User: What is the target, and where does the binder sit on it?

Reply: The target is the electron transport protein SCO1/SenC from Burkholderiaceae. The site is a largely hydrophobic helical patch, bordered by loops and charged side chains. Every structure and every verdict on binding here comes from computation, not from experimental measurement.

User: Here is the target sequence: MTALTRRKILRATALAVTAAVSPKVYAQHGNMGPVRPPVRLTDVSVVDQTGTTRPLEELLREGVTAVQTIYTGCSSVCPLQGALFGAVQDRMLQARTRYPIRLLSIGIDPFGDVPSALREWLARFNAGPGWDAVTLAPDAVDRTRAELAGRASLPSNIADHSTQVYCFDHNAMLRWRSADFPRVEEVCDVLGALGV

And the starting design, an 81-residue minibinder: QESPREIRIRESIADVFELFVAKFDAEQRGKPPLPASLRTAKRRLREAIRRYRGGEISEEELVEAFMEFLDEIREFKRRNQ

Computed backbone of the complex, before any changes:
Amino acid sequence: MTALTRRKILRATALAVTAAVSPKVYAQHGNMGPVRPPVRLTDVSVVDQTGTTRPLEELLREGVTAVQTIYTGCSSVCPLQGALFGAVQDRMLQARTRYPIRLLSIGIDPFGDVPSALREWLARFNAGPGWDAVTLAPDAVDRTRAELAGRASLPSNIADHSTQVYCFDHNAMLRWRSADFPRVEEVCDVLGALGV
Amino acid sequence: QESPREIRIRESIADVFELFVAKFDAEQRGKPPLPASLRTAKRRLREAIRRYRGGEISEEELVEAFMEFLDEIREFKRRNQ
């Protein structure tokens, strides 16, 4: 109840930081940084927010793409992913690059991430042209998640899903993986470089 | 004291929401005044961003303020088509 209490709290916080590993920071879900050599995903069919089925590789070849994995119907999907792509789109979807910049949200809960749910997701975060959402067939979910992350397997707990952004060049090759919750500027810089 | 990784994540989150509010304000320039509920939700979000950047509130509290603002925007657009 005193100024001394505030001062002791600040000192205790400092001591706790020096004594504690940072276990409360989000778990790192996969590899991060430049992808060398670049990776081509195993192609799969996806269904977009309009209900159209098409190959994922075909979508990725439409431009330089930032990819995130989401699921629309669960409180464990952090609204931060939608807000992050909203900020990226505001800076990049009208950028004057050699190759078009695109954003793609991949639903990893195929039973809940139906086309109408994808449309609602996109609308909630004010997505404009160039930001699409798709869902994977159930049997493609684990492989696609693992290939994006650069791991042989991922935890099956959907609540612990990746918040990384994955950037693909115009040849549908994975070129970069972010840390979890990347800076908007970092994603934009990578997209701009790939879009040259 | 936070680790460099924790600081980066907190700043990244706060920056995302600041950019969203700045874009919204830019789009509203020259337009009629916003309804009181939307103005209140925006004010609450700005305050939440500031407090979150300062380490005063949780991520969940910030996200709640953001979702309330998004809900008010959707209602405003629905009413004004």

How do they fit together?

Reply: The binder uses helices 1 and 3. Its Ile13, Val16, Phe17, Val63 and Phe66 cover the target's patch around Pro79, Leu80 and Ala83, while polar residues meet the rim. Each design is compared with the incumbent, the best so far, beginning with this one.

User: What does E11K do in helix 1?

Reply: Predicted binding is weaker. Neither Glu11 nor Lys11 holds a steady contact with the target, so the contacts do not explain it. One possibility is that a positive charge is unwelcome near the target's Arg183.

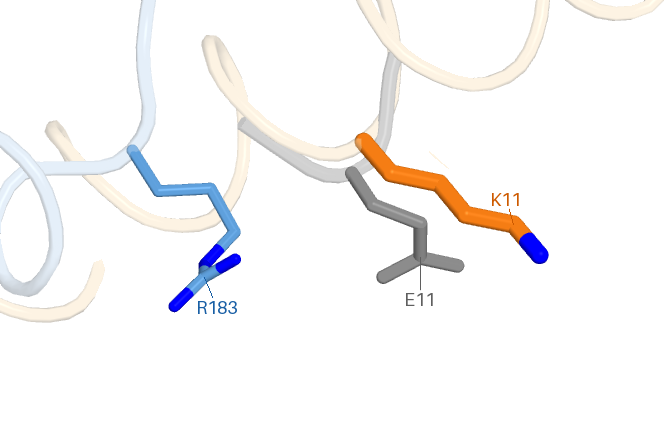
E11K near target Arg183, with the old side chain in gray, the new one in orange and the target residue in blue. Only one of the repeated predictions is pictured each time, with dashes for its possible hydrogen bonds; the text counts only contacts that most of the models share.

User: And K23N, farther along that helix?

Reply: That design is far inferior by the score. The binder's Lys23 rests against the target's Asp90, whereas with asparagine the binder cannot be placed reliably. A shorter, neutral side chain probably lacks the reach and charge to suit that acidic partner.

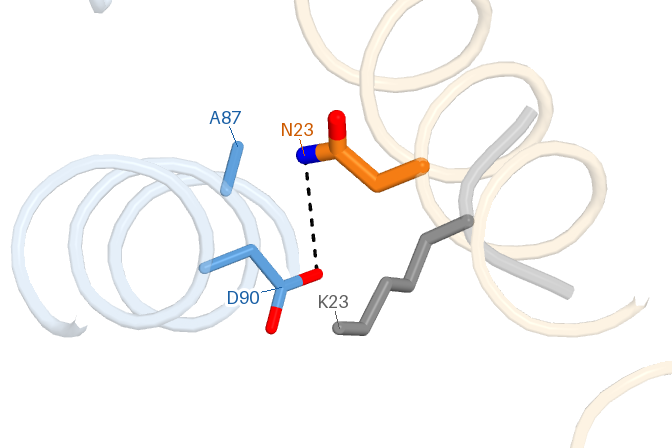
K23N with target Ala87 and Asp90.

User: How does K77G fare in helix 3?

Reply: It is about level by the score, so the incumbent stays. The binder's Lys77 hydrogen-bonds to the target's Asn126, and glycine makes no lasting contact. That bond apparently contributes little.

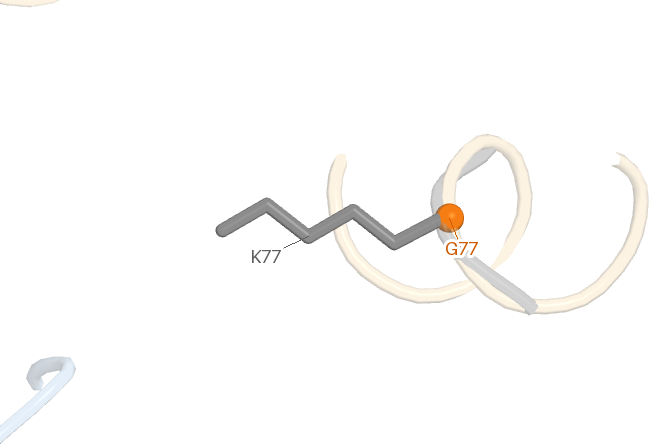
K77G, with the old binder laid onto the new pose and no target residue close enough to draw.

User: What about S12Y in helix 1?

Reply: It is predicted to bind much worse. The binder's small Ser12 lies against the target's Arg183, and the tyrosine design has no dependable docking position. The ring may be too bulky to fit beside that loop.

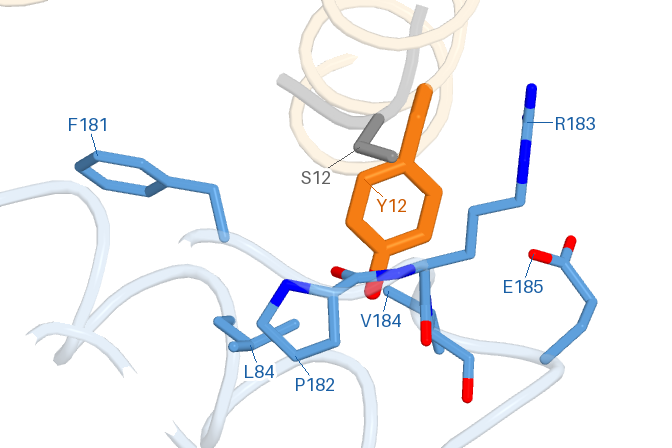
S12Y laid onto the earlier design's pose, with target residues including Phe181, Pro182 and Arg183.

User: What happens with E59G in helix 3?

Reply: The calculation strongly disfavors it. The binder's Glu59 hydrogen-bonds to the target's Tyr26 and leans on both that ring and Leu80. With glycine, the arrangement of the complex is uncertain. Losing those contacts is a likely cause, and glycine may also loosen the helix.

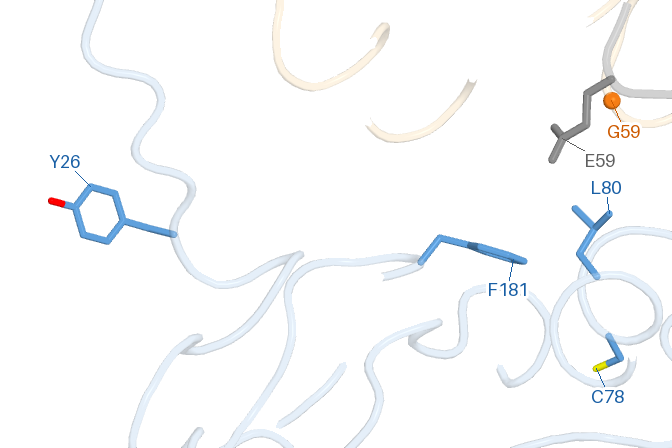
E59G with target Tyr26, Cys78, Leu80 and Phe181.

User: And R5E, near the start of helix 1?

Reply: This design is expected to be a stronger binder and becomes the incumbent. The binder's Arg5 hydrogen-bonds to the backbone of target Tyr26, while Glu5 only grazes target Ala179 and Asp180. The contacts do not account for the gain, though glutamate generally suits a helix's amino-terminal end. R5E is carried forward.

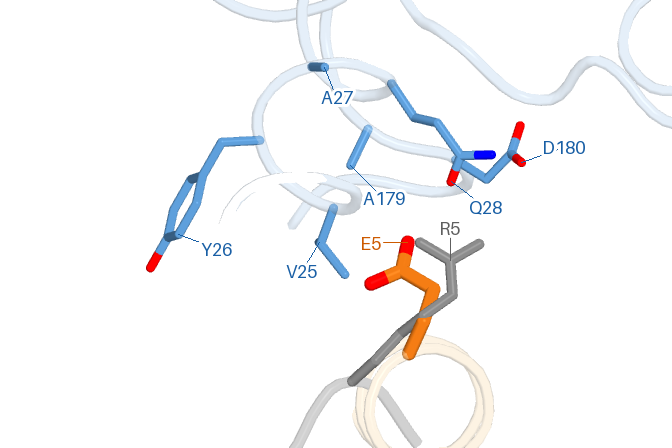
R5E with target residues including Tyr26, Ala179 and Asp180.

User: What does R8V do, one turn along?

Reply: It is inferior to the new incumbent by the score. The binder's Arg8 hydrogen-bonds to the backbone of target Asp180 and Phe181, but valine keeps no steady contact. The binder shifts, and its Ser12 gains contact with target Arg183, which apparently does not make up for the lost bonds.

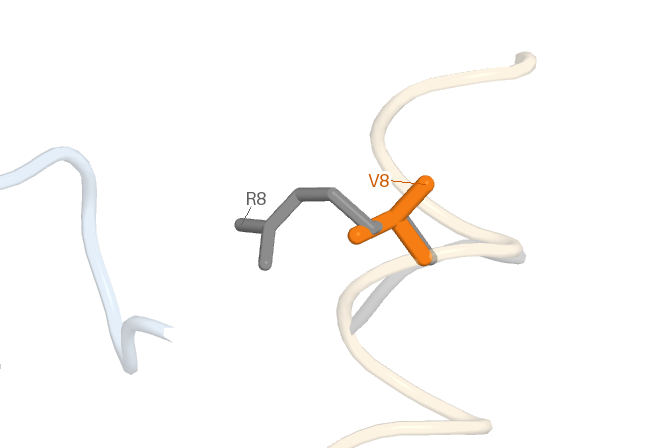
R8V, with the old binder laid onto the new pose and no target residue close enough to draw.

User: And R8H at the same position?

Reply: Predicted binding is much weaker. The binder's His8 settles against target Arg183 instead of bonding to the loop backbone. Histidine can donate hydrogen bonds, but presumably lacks arginine's length and geometry.

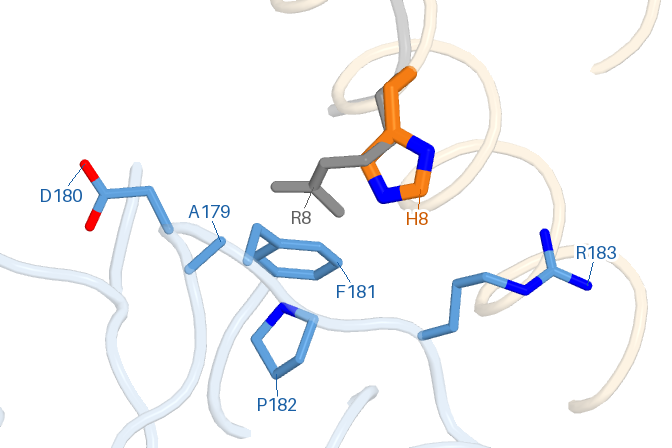
R8H beside the target loop from Ala179 to Arg183.

User: How about F17Y, in the middle of helix 1?

Reply: It is heavily disfavored by the calculation. The binder's Phe17 touches target Leu80 and Ala83, while Tyr17 keeps only Leu80. The added hydroxyl may be hard to accommodate on this nonpolar patch, because of either its size or its need for a hydrogen-bond partner.

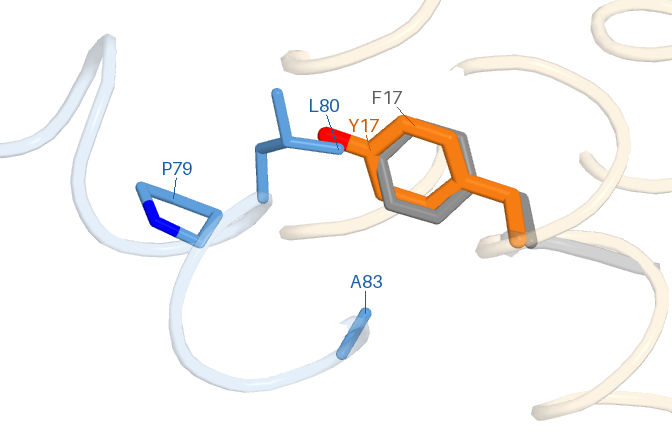
F17Y with target Pro79, Leu80 and Ala83, the old binder laid onto the new pose.

User: What comes of K23A?

Reply: The design is expected to be a far weaker binder. In the incumbent, Lys23 lies against target Asp90 and forms a salt bridge with it. Alanine has neither the length nor the charge for that pairing, which may be why no convincing complex emerges.

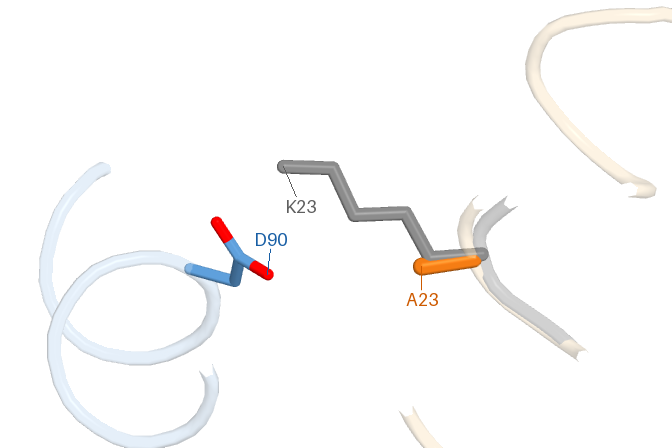
K23A laid onto the earlier design's pose, with target Asp90.

User: And K23L?

Reply: It too is predicted to bind far worse, with no trustworthy placement. Leucine offers hydrophobic bulk but cannot form a salt bridge with target Asp90. Since asparagine, alanine and leucine all fare badly, binder position 23 seems to need a positive charge on a long side chain.

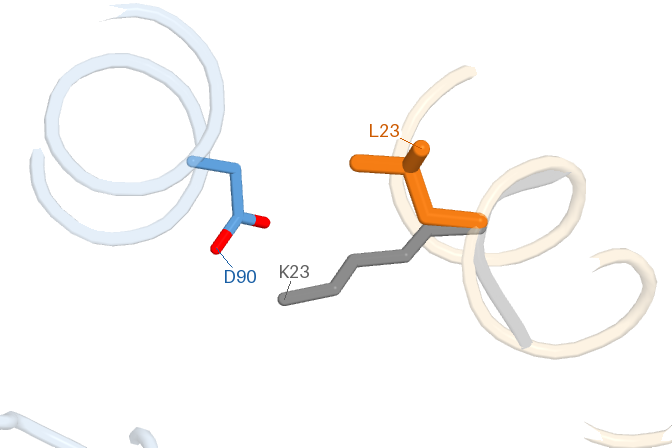
K23L laid onto the earlier design's pose, with target Asp90.

User: What is the result of R8P?

Reply: By the score it is far inferior, and its position on the target is unresolved. Proline cannot reproduce the bonds from binder Arg8 to the backbone of target Asp180 and Phe181, and it may also distort helix 1.

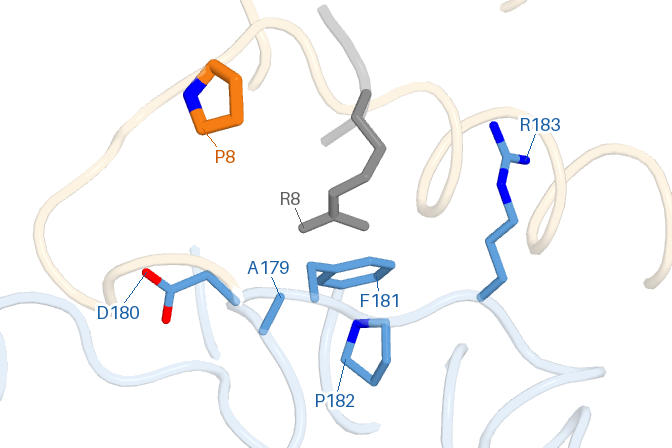
R8P laid onto the earlier design's pose, beside target Ala179 to Arg183.

User: What about R74E in helix 3?

Reply: Predicted binding is stronger. The binder's Arg74 sits close to the target's Arg124, positive against positive, whereas Glu74 lies against it and forms a salt bridge. Turning repulsion into attraction is the likely benefit. The binder's Ser12 also gains a hydrogen bond to the backbone of target Phe181. The incumbent now carries R5E and R74E.

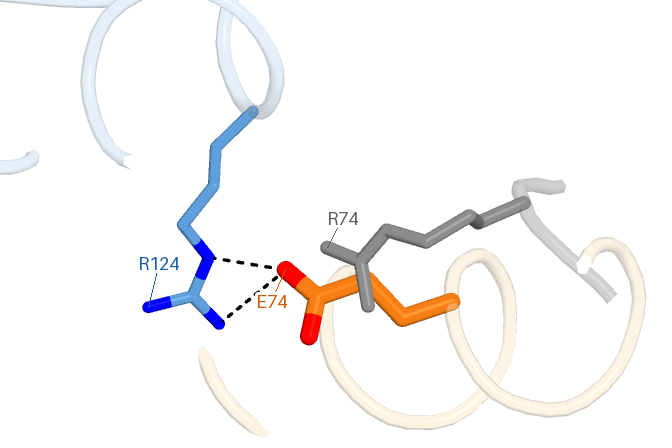
R74E with target Arg124.

User: How does F17L compare?

Reply: It is favored by the calculation and joins the incumbent. The binder's Leu17 keeps the contact with target Leu80 but not Ala83. Binder Ser12 and Val16 now nestle against target Phe181, although Ser12 loses its backbone hydrogen bond and binder Val63 parts from target Pro79. Tyrosine also gives up Ala83, so that loss alone cannot explain both outcomes. A smaller, nonpolar side chain may let helix 1 settle more comfortably.

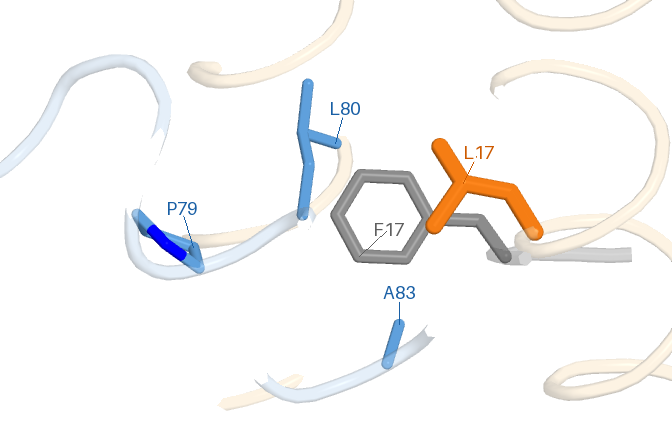
F17L with target Pro79, Leu80 and Ala83.

User: And I13F, one turn earlier?

Reply: Predicted binding is essentially unchanged, and the incumbent keeps Ile13. That residue contacts target Leu80 and Phe181. Phenylalanine keeps both and also reaches target Val77, but binder Glu59 loses touch with Leu80. The gain and loss may cancel.

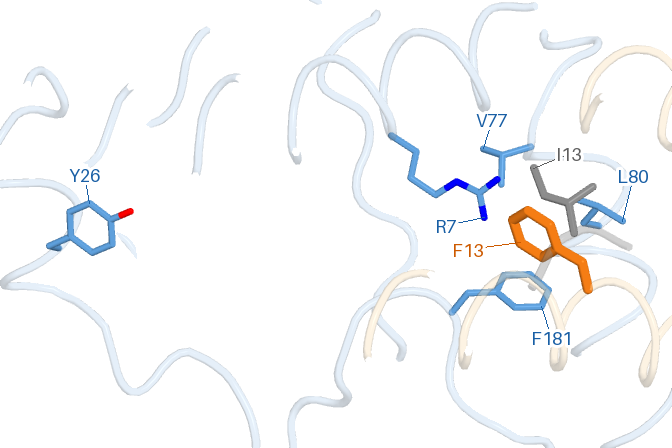
I13F with target residues including Val77, Leu80 and Phe181.

User: Which design is best overall?

Reply: The one combining R5E, R74E and F17L, which is predicted to bind far better than the start and has a confidently modelled interface. Its sequence is: QESPEEIRIRESIADVLELFVAKFDAEQRGKPPLPASLRTAKRRLREAIRRYRGGEISEEELVEAFMEFLDEIEEFKRRNQ

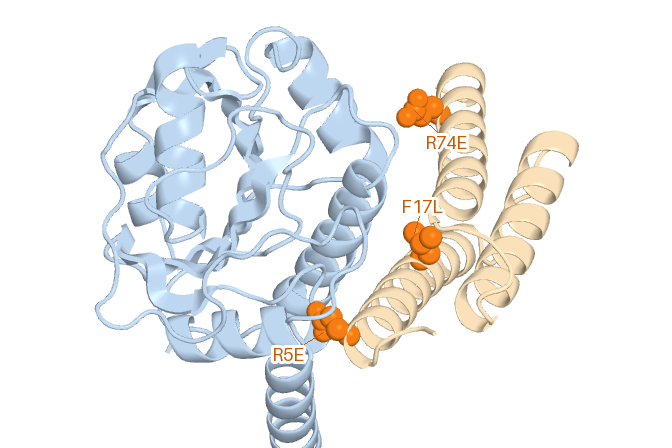
The whole final complex, with the target in pale blue, the binder in pale orange and the side chains changed by R5E, F17L and R74E as orange spheres.

User: So what does this target want from a binder?

Reply: The predictions favor a nonpolar center, with binder Ile13, Val16, Leu17, Val63, Phe66, Met67 and Leu70 covering the target surface around Pro79, Leu80, Ala83, Phe125 and Phe181. Of these binder positions, only 13 and 17 are varied. Position 13 accepts isoleucine or phenylalanine, while 17 does best with leucine and much worse with tyrosine.

At the rim, they favor complementary charges: binder Lys23 with target Asp90, binder Glu74 with target Arg124, and binder Glu11 with target Arg183, all salt bridges in the final model. They also favor keeping binder Arg8 for the backbone of target Asp180 and Phe181, and binder Glu59 for target Tyr26. Glutamate is preferred over arginine at binder position 5, for unclear reasons, and Lys77 appears dispensable.

The changes they disfavor in the binder are a neutral residue at 23, a positive charge at 11 or 74, a bulky ring at 12, and shorter replacements that give up the hydrogen bonds at 8 or 59.